Interviewer: The target is a bacterial chorismate mutase, with this sequence: MADDKIEELRREIDEINDILLSLIADRQEISVAIGAIKVSRGLELYSEEREAELLEKFREDALERDLDPEYVEELMRVVLEHSRAAQRRIVGGGS

The binder is a nanobody of 112 residues, which starts as: EVQLVESGGGLVQAGGSLRLSCVASGINIAGKLLAWYRQPPGNERDWVATIFRDDAYYADSVKGRFTVSRDNAKNTLYLQMNSLEPEDTATYYCWDERKDIWGQGTLVTVSS

Structure prediction before any mutation:
Amino acid sequence: MADDKIEELRREIDEINDILLSLIADRQEISVAIGAIKVSRGLELYSEEREAELLEKFREDALERDLDPEYVEELMRVVLEHSRAAQRRIVGGGS
Amino acid sequence: EVQLVESGGGLVQAGGSLRLSCVASGINIAGKLLAWYRQPPGNERDWVATIFRDDAYYADSVKGRFTVSRDNAKNTLYLQMNSLEPEDTATYYCWDERKDIWGQGTLVTVSS
């Protein structure tokens, strides 16, 4: 009886996790494409100022959604780190 | 099981052309990010070109000479290489971003 309610909520979390993973995969693919564009145009892949602006925007967006801005910032720092790594793989092996 | 298989490499004189193929199995490539890389003898793997959705992007060293394309019906990625130079000599690999997998490579040798 009580296990039925927990299992139902766990299935809902599983569905959300599937969507979350799909969005992470899509974001990574777009990040790699952006990296290719930047390299083809001679642009730099990383800007400390641009990342600081993006993180501040994420904090503001978190507040609009009733999320802890510190939590969202920590999450997005990991996401941005992986985006930079994915972009560097585009040009990896070169000088 | 996902596989990428390159073909079309060979020996060609400078100024010549080759078309490389990369046949994908186990995944659908339509609209997805795929890339060509090359590894010159004794050197690291260098990025050559990327295709994503309807767009293509190129390293400076190959712009205007190389064209990446795909045929969704054949699930195949192509690299058309024109005006080949000895510096283009390398093993060419295709790469699928989603699975982070590589083909076995196909050797292109450009003689002067």

Where do they meet?

Designer: On a mostly helical surface. Numbering runs sequentially along each chain, not by an antibody scheme. The binder's Leu33 in CDR1, Trp47 in the framework, and Thr50, Phe52 and Tyr57 in CDR2 cover a largely nonpolar strip of the target, including Ile30, Val32, Ala33, Ala36 and Ile37. CDR3 lies near the target's Glu29 and Arg89. All the structures and outcomes here are computed, so they are plausible predictions that no measurement has confirmed.

Interviewer: What happens on changing the binder's phenylalanine 52 to serine?

Designer: Predicted affinity decreases sharply against the starting design, our reference. The Phe52 ring rests on the target's Glu29, Ile30 and Ala33, whereas the serine design has no reliable pose. A small polar side chain probably leaves that patch uncovered.

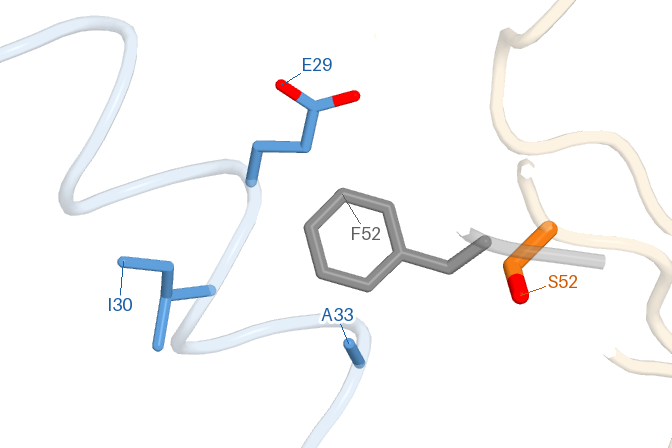
Phenylalanine 52 to serine, with the old side chain in gray, the new one in orange, and the target's Glu29, Ile30 and Ala33 in blue. Here and below, any dashes link polar atoms that lie close in one sampled model; some don't hold up in repeat predictions, and the text doesn't count them.

Interviewer: And phenylalanine 52 to tyrosine?

Designer: Predicted binding is essentially unchanged. Tyrosine keeps the aromatic ring and lies against the same target residues. Its hydroxyl seems to be tolerated without adding anything, so the reference keeps Phe52.

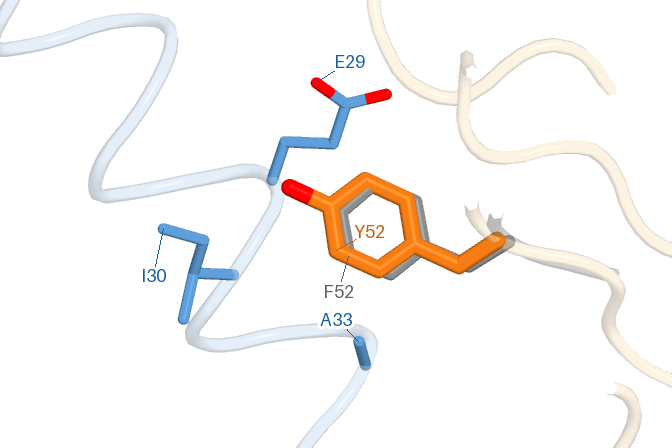
Phenylalanine 52 to tyrosine, beside the target's Glu29, Ile30 and Ala33.

Interviewer: Next door in CDR2, what about arginine 53 to tyrosine?

Designer: That design is predicted to bind more weakly. Arg53 only grazes the target's Ile30, yet with tyrosine the binder cannot be placed with confidence. So slight a contact doesn't explain the loss.

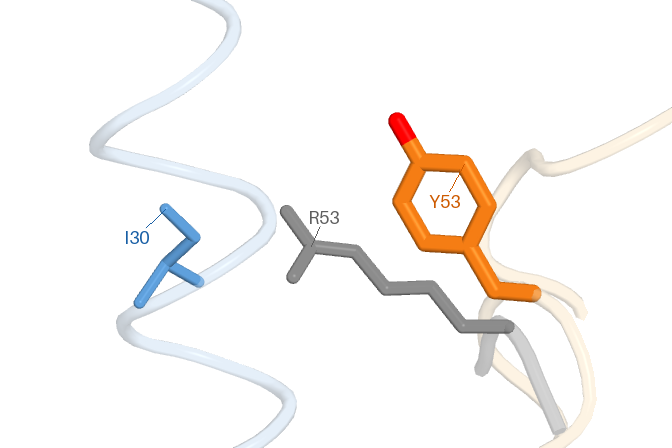
Arginine 53 to tyrosine, near the target's Ile30.

Interviewer: How does leucine 33 to valine fare in CDR1?

Designer: Predicted binding is reduced. The binder's Leu33 makes a backbone hydrogen bond to the target's Glu29 and nestles against Glu29, Val32 and Ala33. The valine design's pose is uncertain. Valine is also hydrophobic, but it is shorter and branches nearer the backbone, so it may fit this spot poorly.

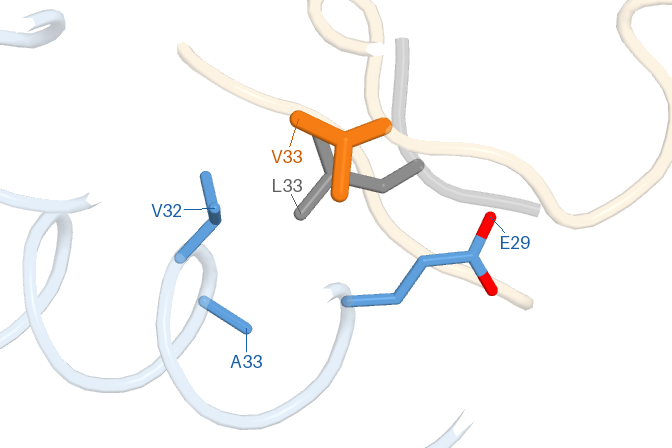
Leucine 33 to valine, with the target's Glu29, Val32 and Ala33.

Interviewer: What does phenylalanine 52 to isoleucine do?

Designer: It brings a large predicted loss. No dependable pose replaces the one with the ring on the target's Glu29, Ile30 and Ala33. Hydrophobicity alone appears insufficient, and the flat face shared by phenylalanine and tyrosine may be what matters.

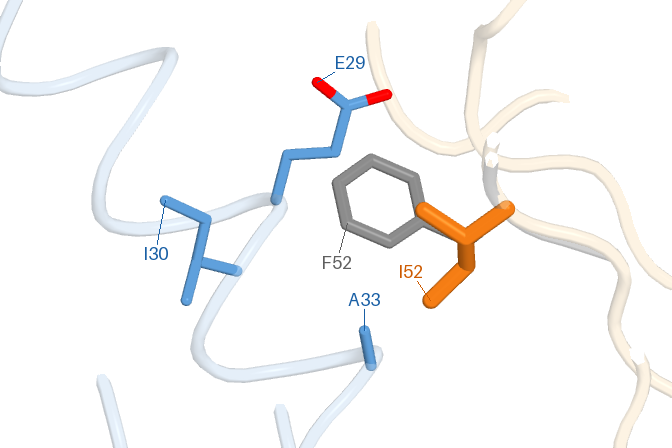
Phenylalanine 52 to isoleucine, laid onto the reference pose by the target's Glu29, Ile30 and Ala33.

Interviewer: And phenylalanine 52 to glutamate?

Designer: The modelled interaction gets much weaker, and the binder has no settled placement. The swap removes the ring and would put a negative charge on a mostly nonpolar patch beside the target's Glu29. Both are probably costly.

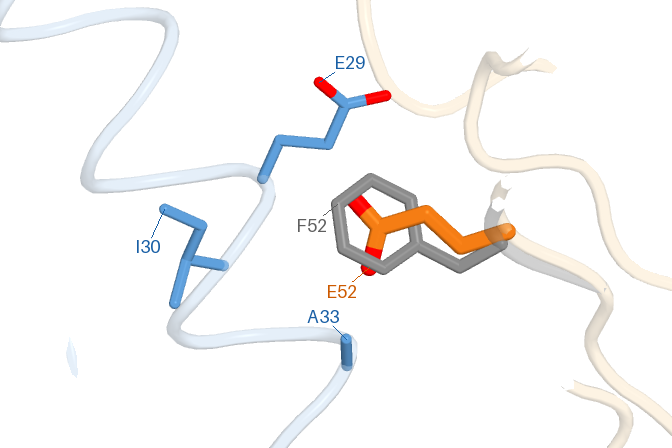
Phenylalanine 52 to glutamate, overlaid on the reference pose with the target's Glu29, Ile30 and Ala33.

Interviewer: In CDR3, what follows from aspartate 100 to arginine?

Designer: Predicted affinity increases greatly, and this design becomes the reference. Asp100 forms a salt bridge with the target's Arg89, while Arg100 has no steady partner, so the benefit seems indirect. The binder's Glu97 now pairs with Arg89 and no longer sits near the like charge of the target's Glu29. The binder's Arg98 gains a salt bridge to the target's Asp26 and contact with Ala25.

The binder's Tyr37 does lose its hydrogen bond to the Arg89 backbone. Still, giving up one salt bridge may let the whole loop match its charges to the target better.

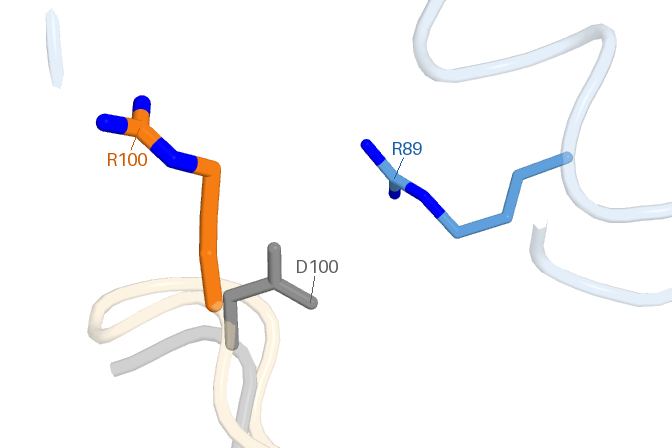
Aspartate 100 to arginine, with the target's Arg89.

Interviewer: With Arg100 carried forward, what about glutamate 97 to glutamine?

Designer: Predicted binding is improved, making this the new reference. Gln97 gives up the salt bridge to the target's Arg89, keeps contact with Val32 and adds contact with Glu29. A neutral amide is probably easier to seat beside that acid.

Farther off, the binder's Trp47 reaches the target's Ser40, which also gains hydrogen bonds with the binder's Lys63 and Tyr58 backbone. These additions apparently outweigh the packing lost by the binder's Tyr37 and Trp95 against Arg89, and by its Arg98 against Glu29.

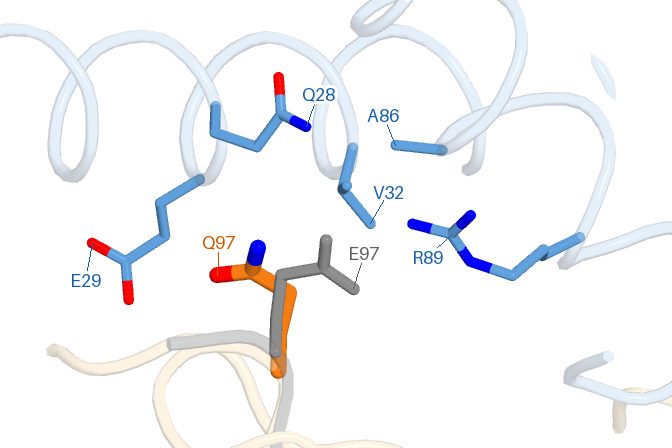
Glutamate 97 to glutamine, among the target's Gln28, Glu29, Val32, Ala86 and Arg89.

Interviewer: The reference now has Gln97 and Arg100. What comes of tyrosine 58 to threonine in CDR2?

Designer: Predicted affinity stays about the same. The hydrogen bond to the target's Ser40 comes from this residue's backbone and survives, which probably explains the tolerance. The binder's Lys63 loses its packing against Ser40 at no evident cost. The reference keeps Tyr58.

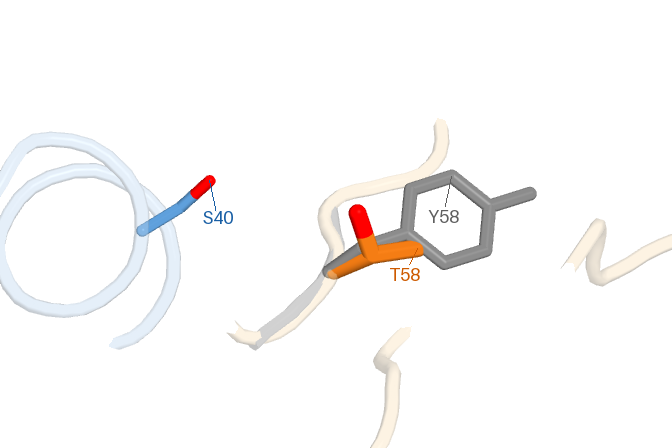
Tyrosine 58 to threonine, next to the target's Ser40.

Interviewer: And threonine 50 to valine, also in CDR2?

Designer: That gives a predicted loss. Valine puts a methyl where the hydroxyl is and still touches the target's Ala36, but the binder's Trp47 and Tyr57 both lose contact with that alanine. Threonine may help position its aromatic neighbours in a way that similar size alone cannot.

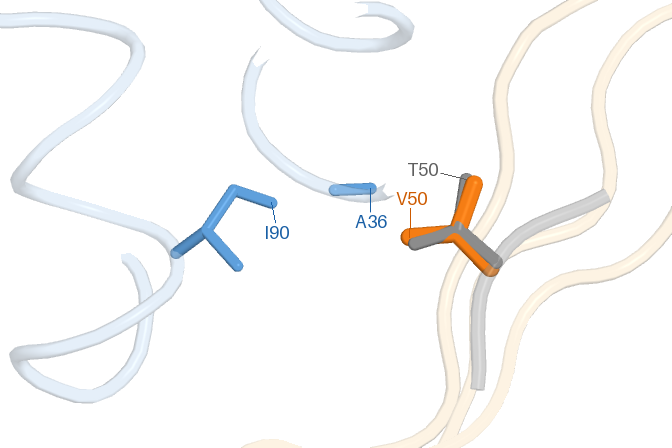
Threonine 50 to valine, with the target's Ala36 and Ile90.

Interviewer: What does leucine 33 to valine do in the present reference?

Designer: Predicted affinity decreases steeply. Val33 holds the backbone hydrogen bond and packing with the target's Glu29, but no longer reaches Val32 or Ala33. That suggests leucine's reach matters.

Other contacts shift too. The binder's Arg98 leaves the target's Ala25, for example, and its Tyr37 gains a hydrogen bond to the target's Ile90 backbone, but the additions evidently don't compensate.

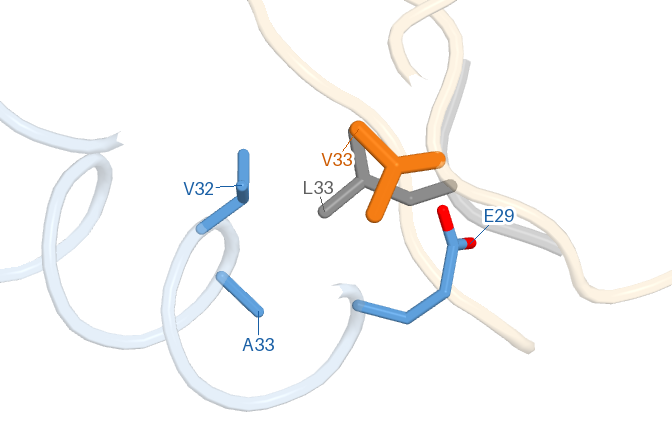
Leucine 33 to valine in the updated reference, by the target's Glu29, Val32 and Ala33.

Interviewer: How about leucine 33 to isoleucine?

Designer: The design is predicted to bind far more weakly, with no trustworthy pose. Isoleucine has the same atoms as leucine but branches at the first side-chain carbon, like valine. Fitting against the target's Val32 and Ala33 therefore seems to depend on leucine's shape.

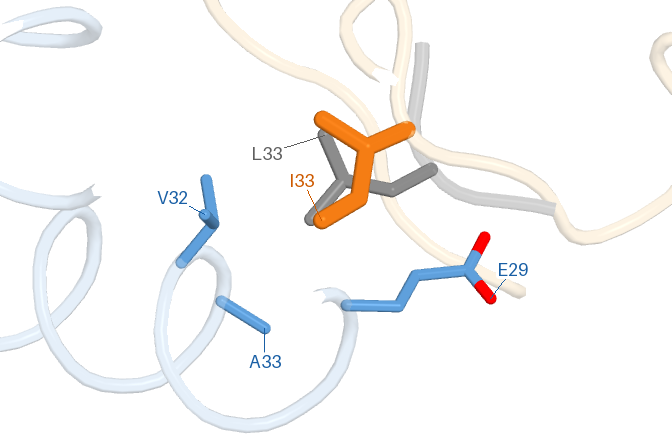
Leucine 33 to isoleucine, beside the target's Glu29, Val32 and Ala33.

Interviewer: Back in CDR3, what is the effect of arginine 98 to phenylalanine?

Designer: Predicted binding is greatly reduced. In the reference, Arg98 lies against the target's Ala25 and forms salt bridges with Asp26 and Glu29. The phenylalanine design's placement is uncertain, probably because a rigid, uncharged ring cannot pair with either acid.

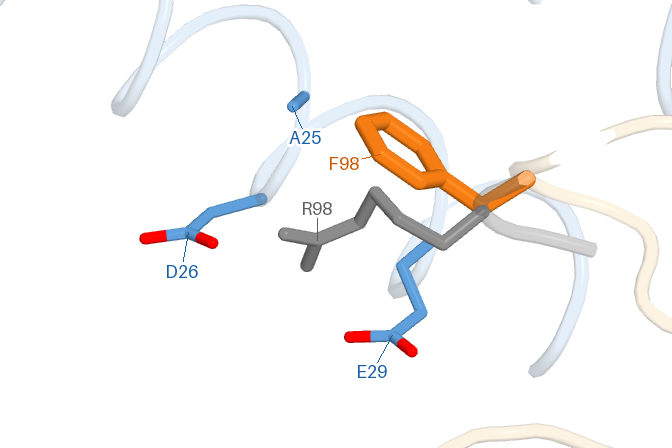
Arginine 98 to phenylalanine, laid onto the reference pose with the target's Ala25, Asp26 and Glu29.

Interviewer: And arginine 98 to glutamine?

Designer: The predicted loss is large. Gln98 merely brushes the target's Ala25 and Glu29, and the salt bridges disappear. The binder's Trp95 regains the target's Arg89, but its Trp47 and Gln97 come off the target's Ser40 and Glu29, respectively. Polarity without arginine's charge and length seems inadequate.

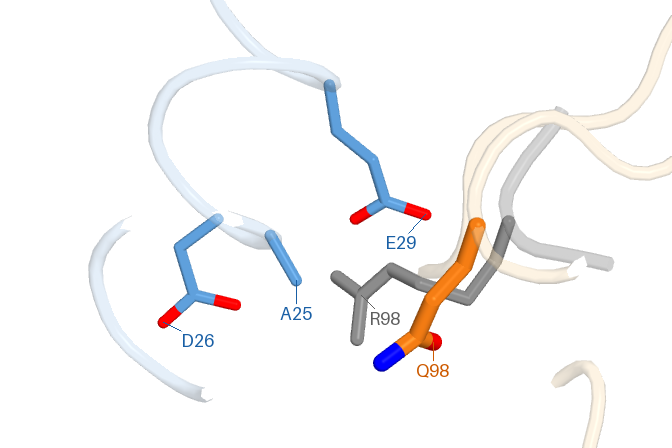
Arginine 98 to glutamine, near the target's Ala25, Asp26 and Glu29.

Interviewer: What about arginine 98 to methionine?

Designer: The modelled interaction gets weaker, though less severely than with glutamine. Methionine loses the salt bridges and the contact with the target's Ala25, settling against Gln28 and Glu29. Among other shifts, the binder's Gln97 and Tyr37 gain hydrogen bonds to the target's backbone at Ala86 and Ile90. A flexible nonpolar chain may recover some packing without replacing the charge.

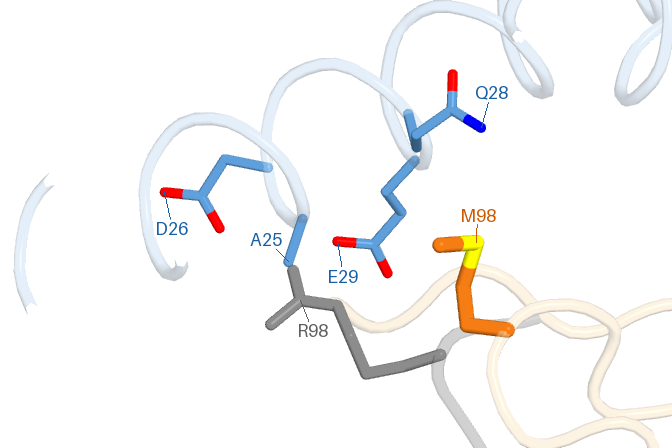
Arginine 98 to methionine, with the target's Ala25, Asp26, Gln28 and Glu29.

Interviewer: In CDR2, how does phenylalanine 52 to arginine fare?

Designer: Predicted affinity decreases a great deal, and no reliable pose emerges. Arginine could in principle pair with the target's Glu29, but it is probably a poor substitute for the ring over Ile30 and Ala33.

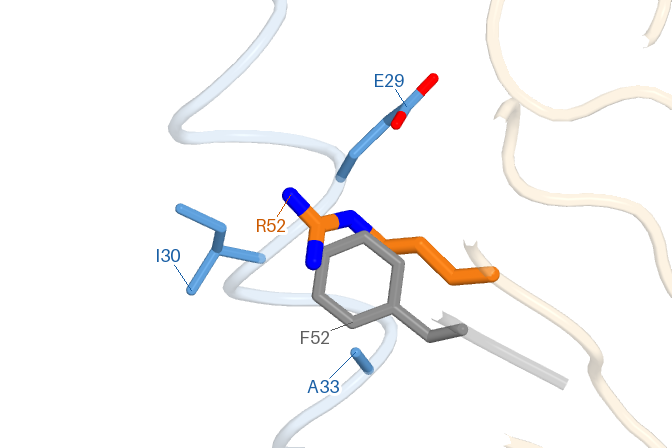
Phenylalanine 52 to arginine, by the target's Glu29, Ile30 and Ala33.

Interviewer: And arginine 98 to lysine?

Designer: That design is predicted to bind much more weakly. Lysine keeps the positive charge yet makes no lasting contact with the target. Arginine's longer reach and broad guanidinium group, which donates hydrogen bonds in several directions, may be needed to span the target's Asp26 and Glu29.

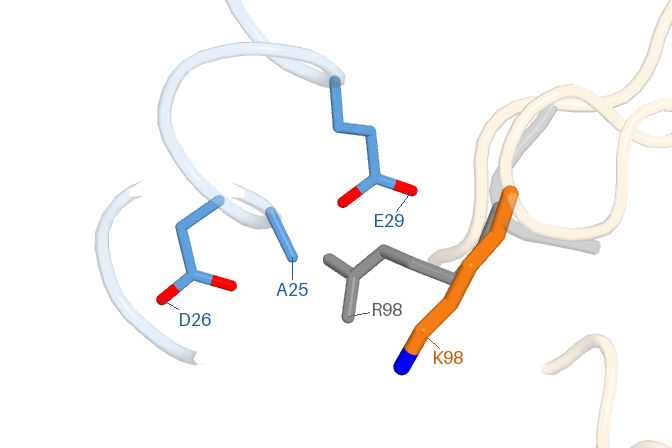
Arginine 98 to lysine, beside the target's Ala25, Asp26 and Glu29.

Interviewer: Which design comes out best overall?

Designer: The one combining aspartate 100 to arginine with glutamate 97 to glutamine. It is predicted to bind far more tightly than the start, and its interface is modelled with confidence. Its sequence is: EVQLVESGGGLVQAGGSLRLSCVASGINIAGKLLAWYRQPPGNERDWVATIFRDDAYYADSVKGRFTVSRDNAKNTLYLQMNSLEPEDTATYYCWDQRKRIWGQGTLVTVSS

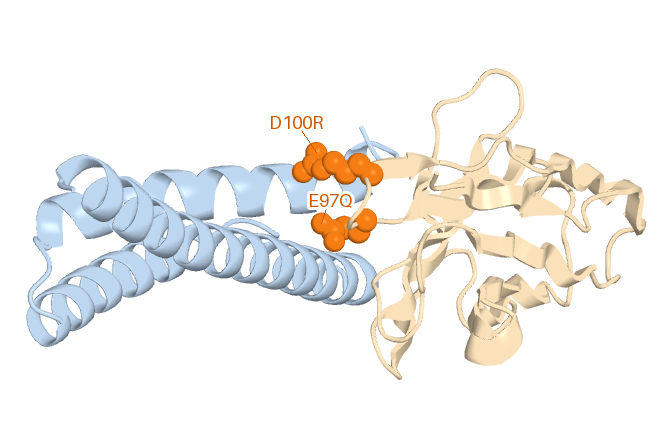
The whole final complex, with the target in pale blue, the binder in pale orange, and the binder's Gln97 and Arg100 side chains as orange spheres.

Interviewer: So what does this target want from a binder?

Designer: The predictions favor closely fitted cover for its nonpolar strip. That means leucine at binder position 33, phenylalanine or tyrosine at 52, and threonine over valine at 50, alongside Trp47 and Tyr57. Arginine is preferred to tyrosine at 53, for unclear reasons. Position 58 meets the target's Ser40 through its backbone and accepts either tyrosine or threonine.

In CDR3, they favor Arg98 to bridge the target's Asp26 and Glu29, neutral glutamine over glutamate at 97, and arginine over aspartate at 100. That last preference probably acts through the loop, since Arg100 itself ends up near the like charge of the target's Arg89.

They argue against losing the aromatic ring at binder position 52, branching close to the backbone at 33, and replacing Arg98, even with lysine.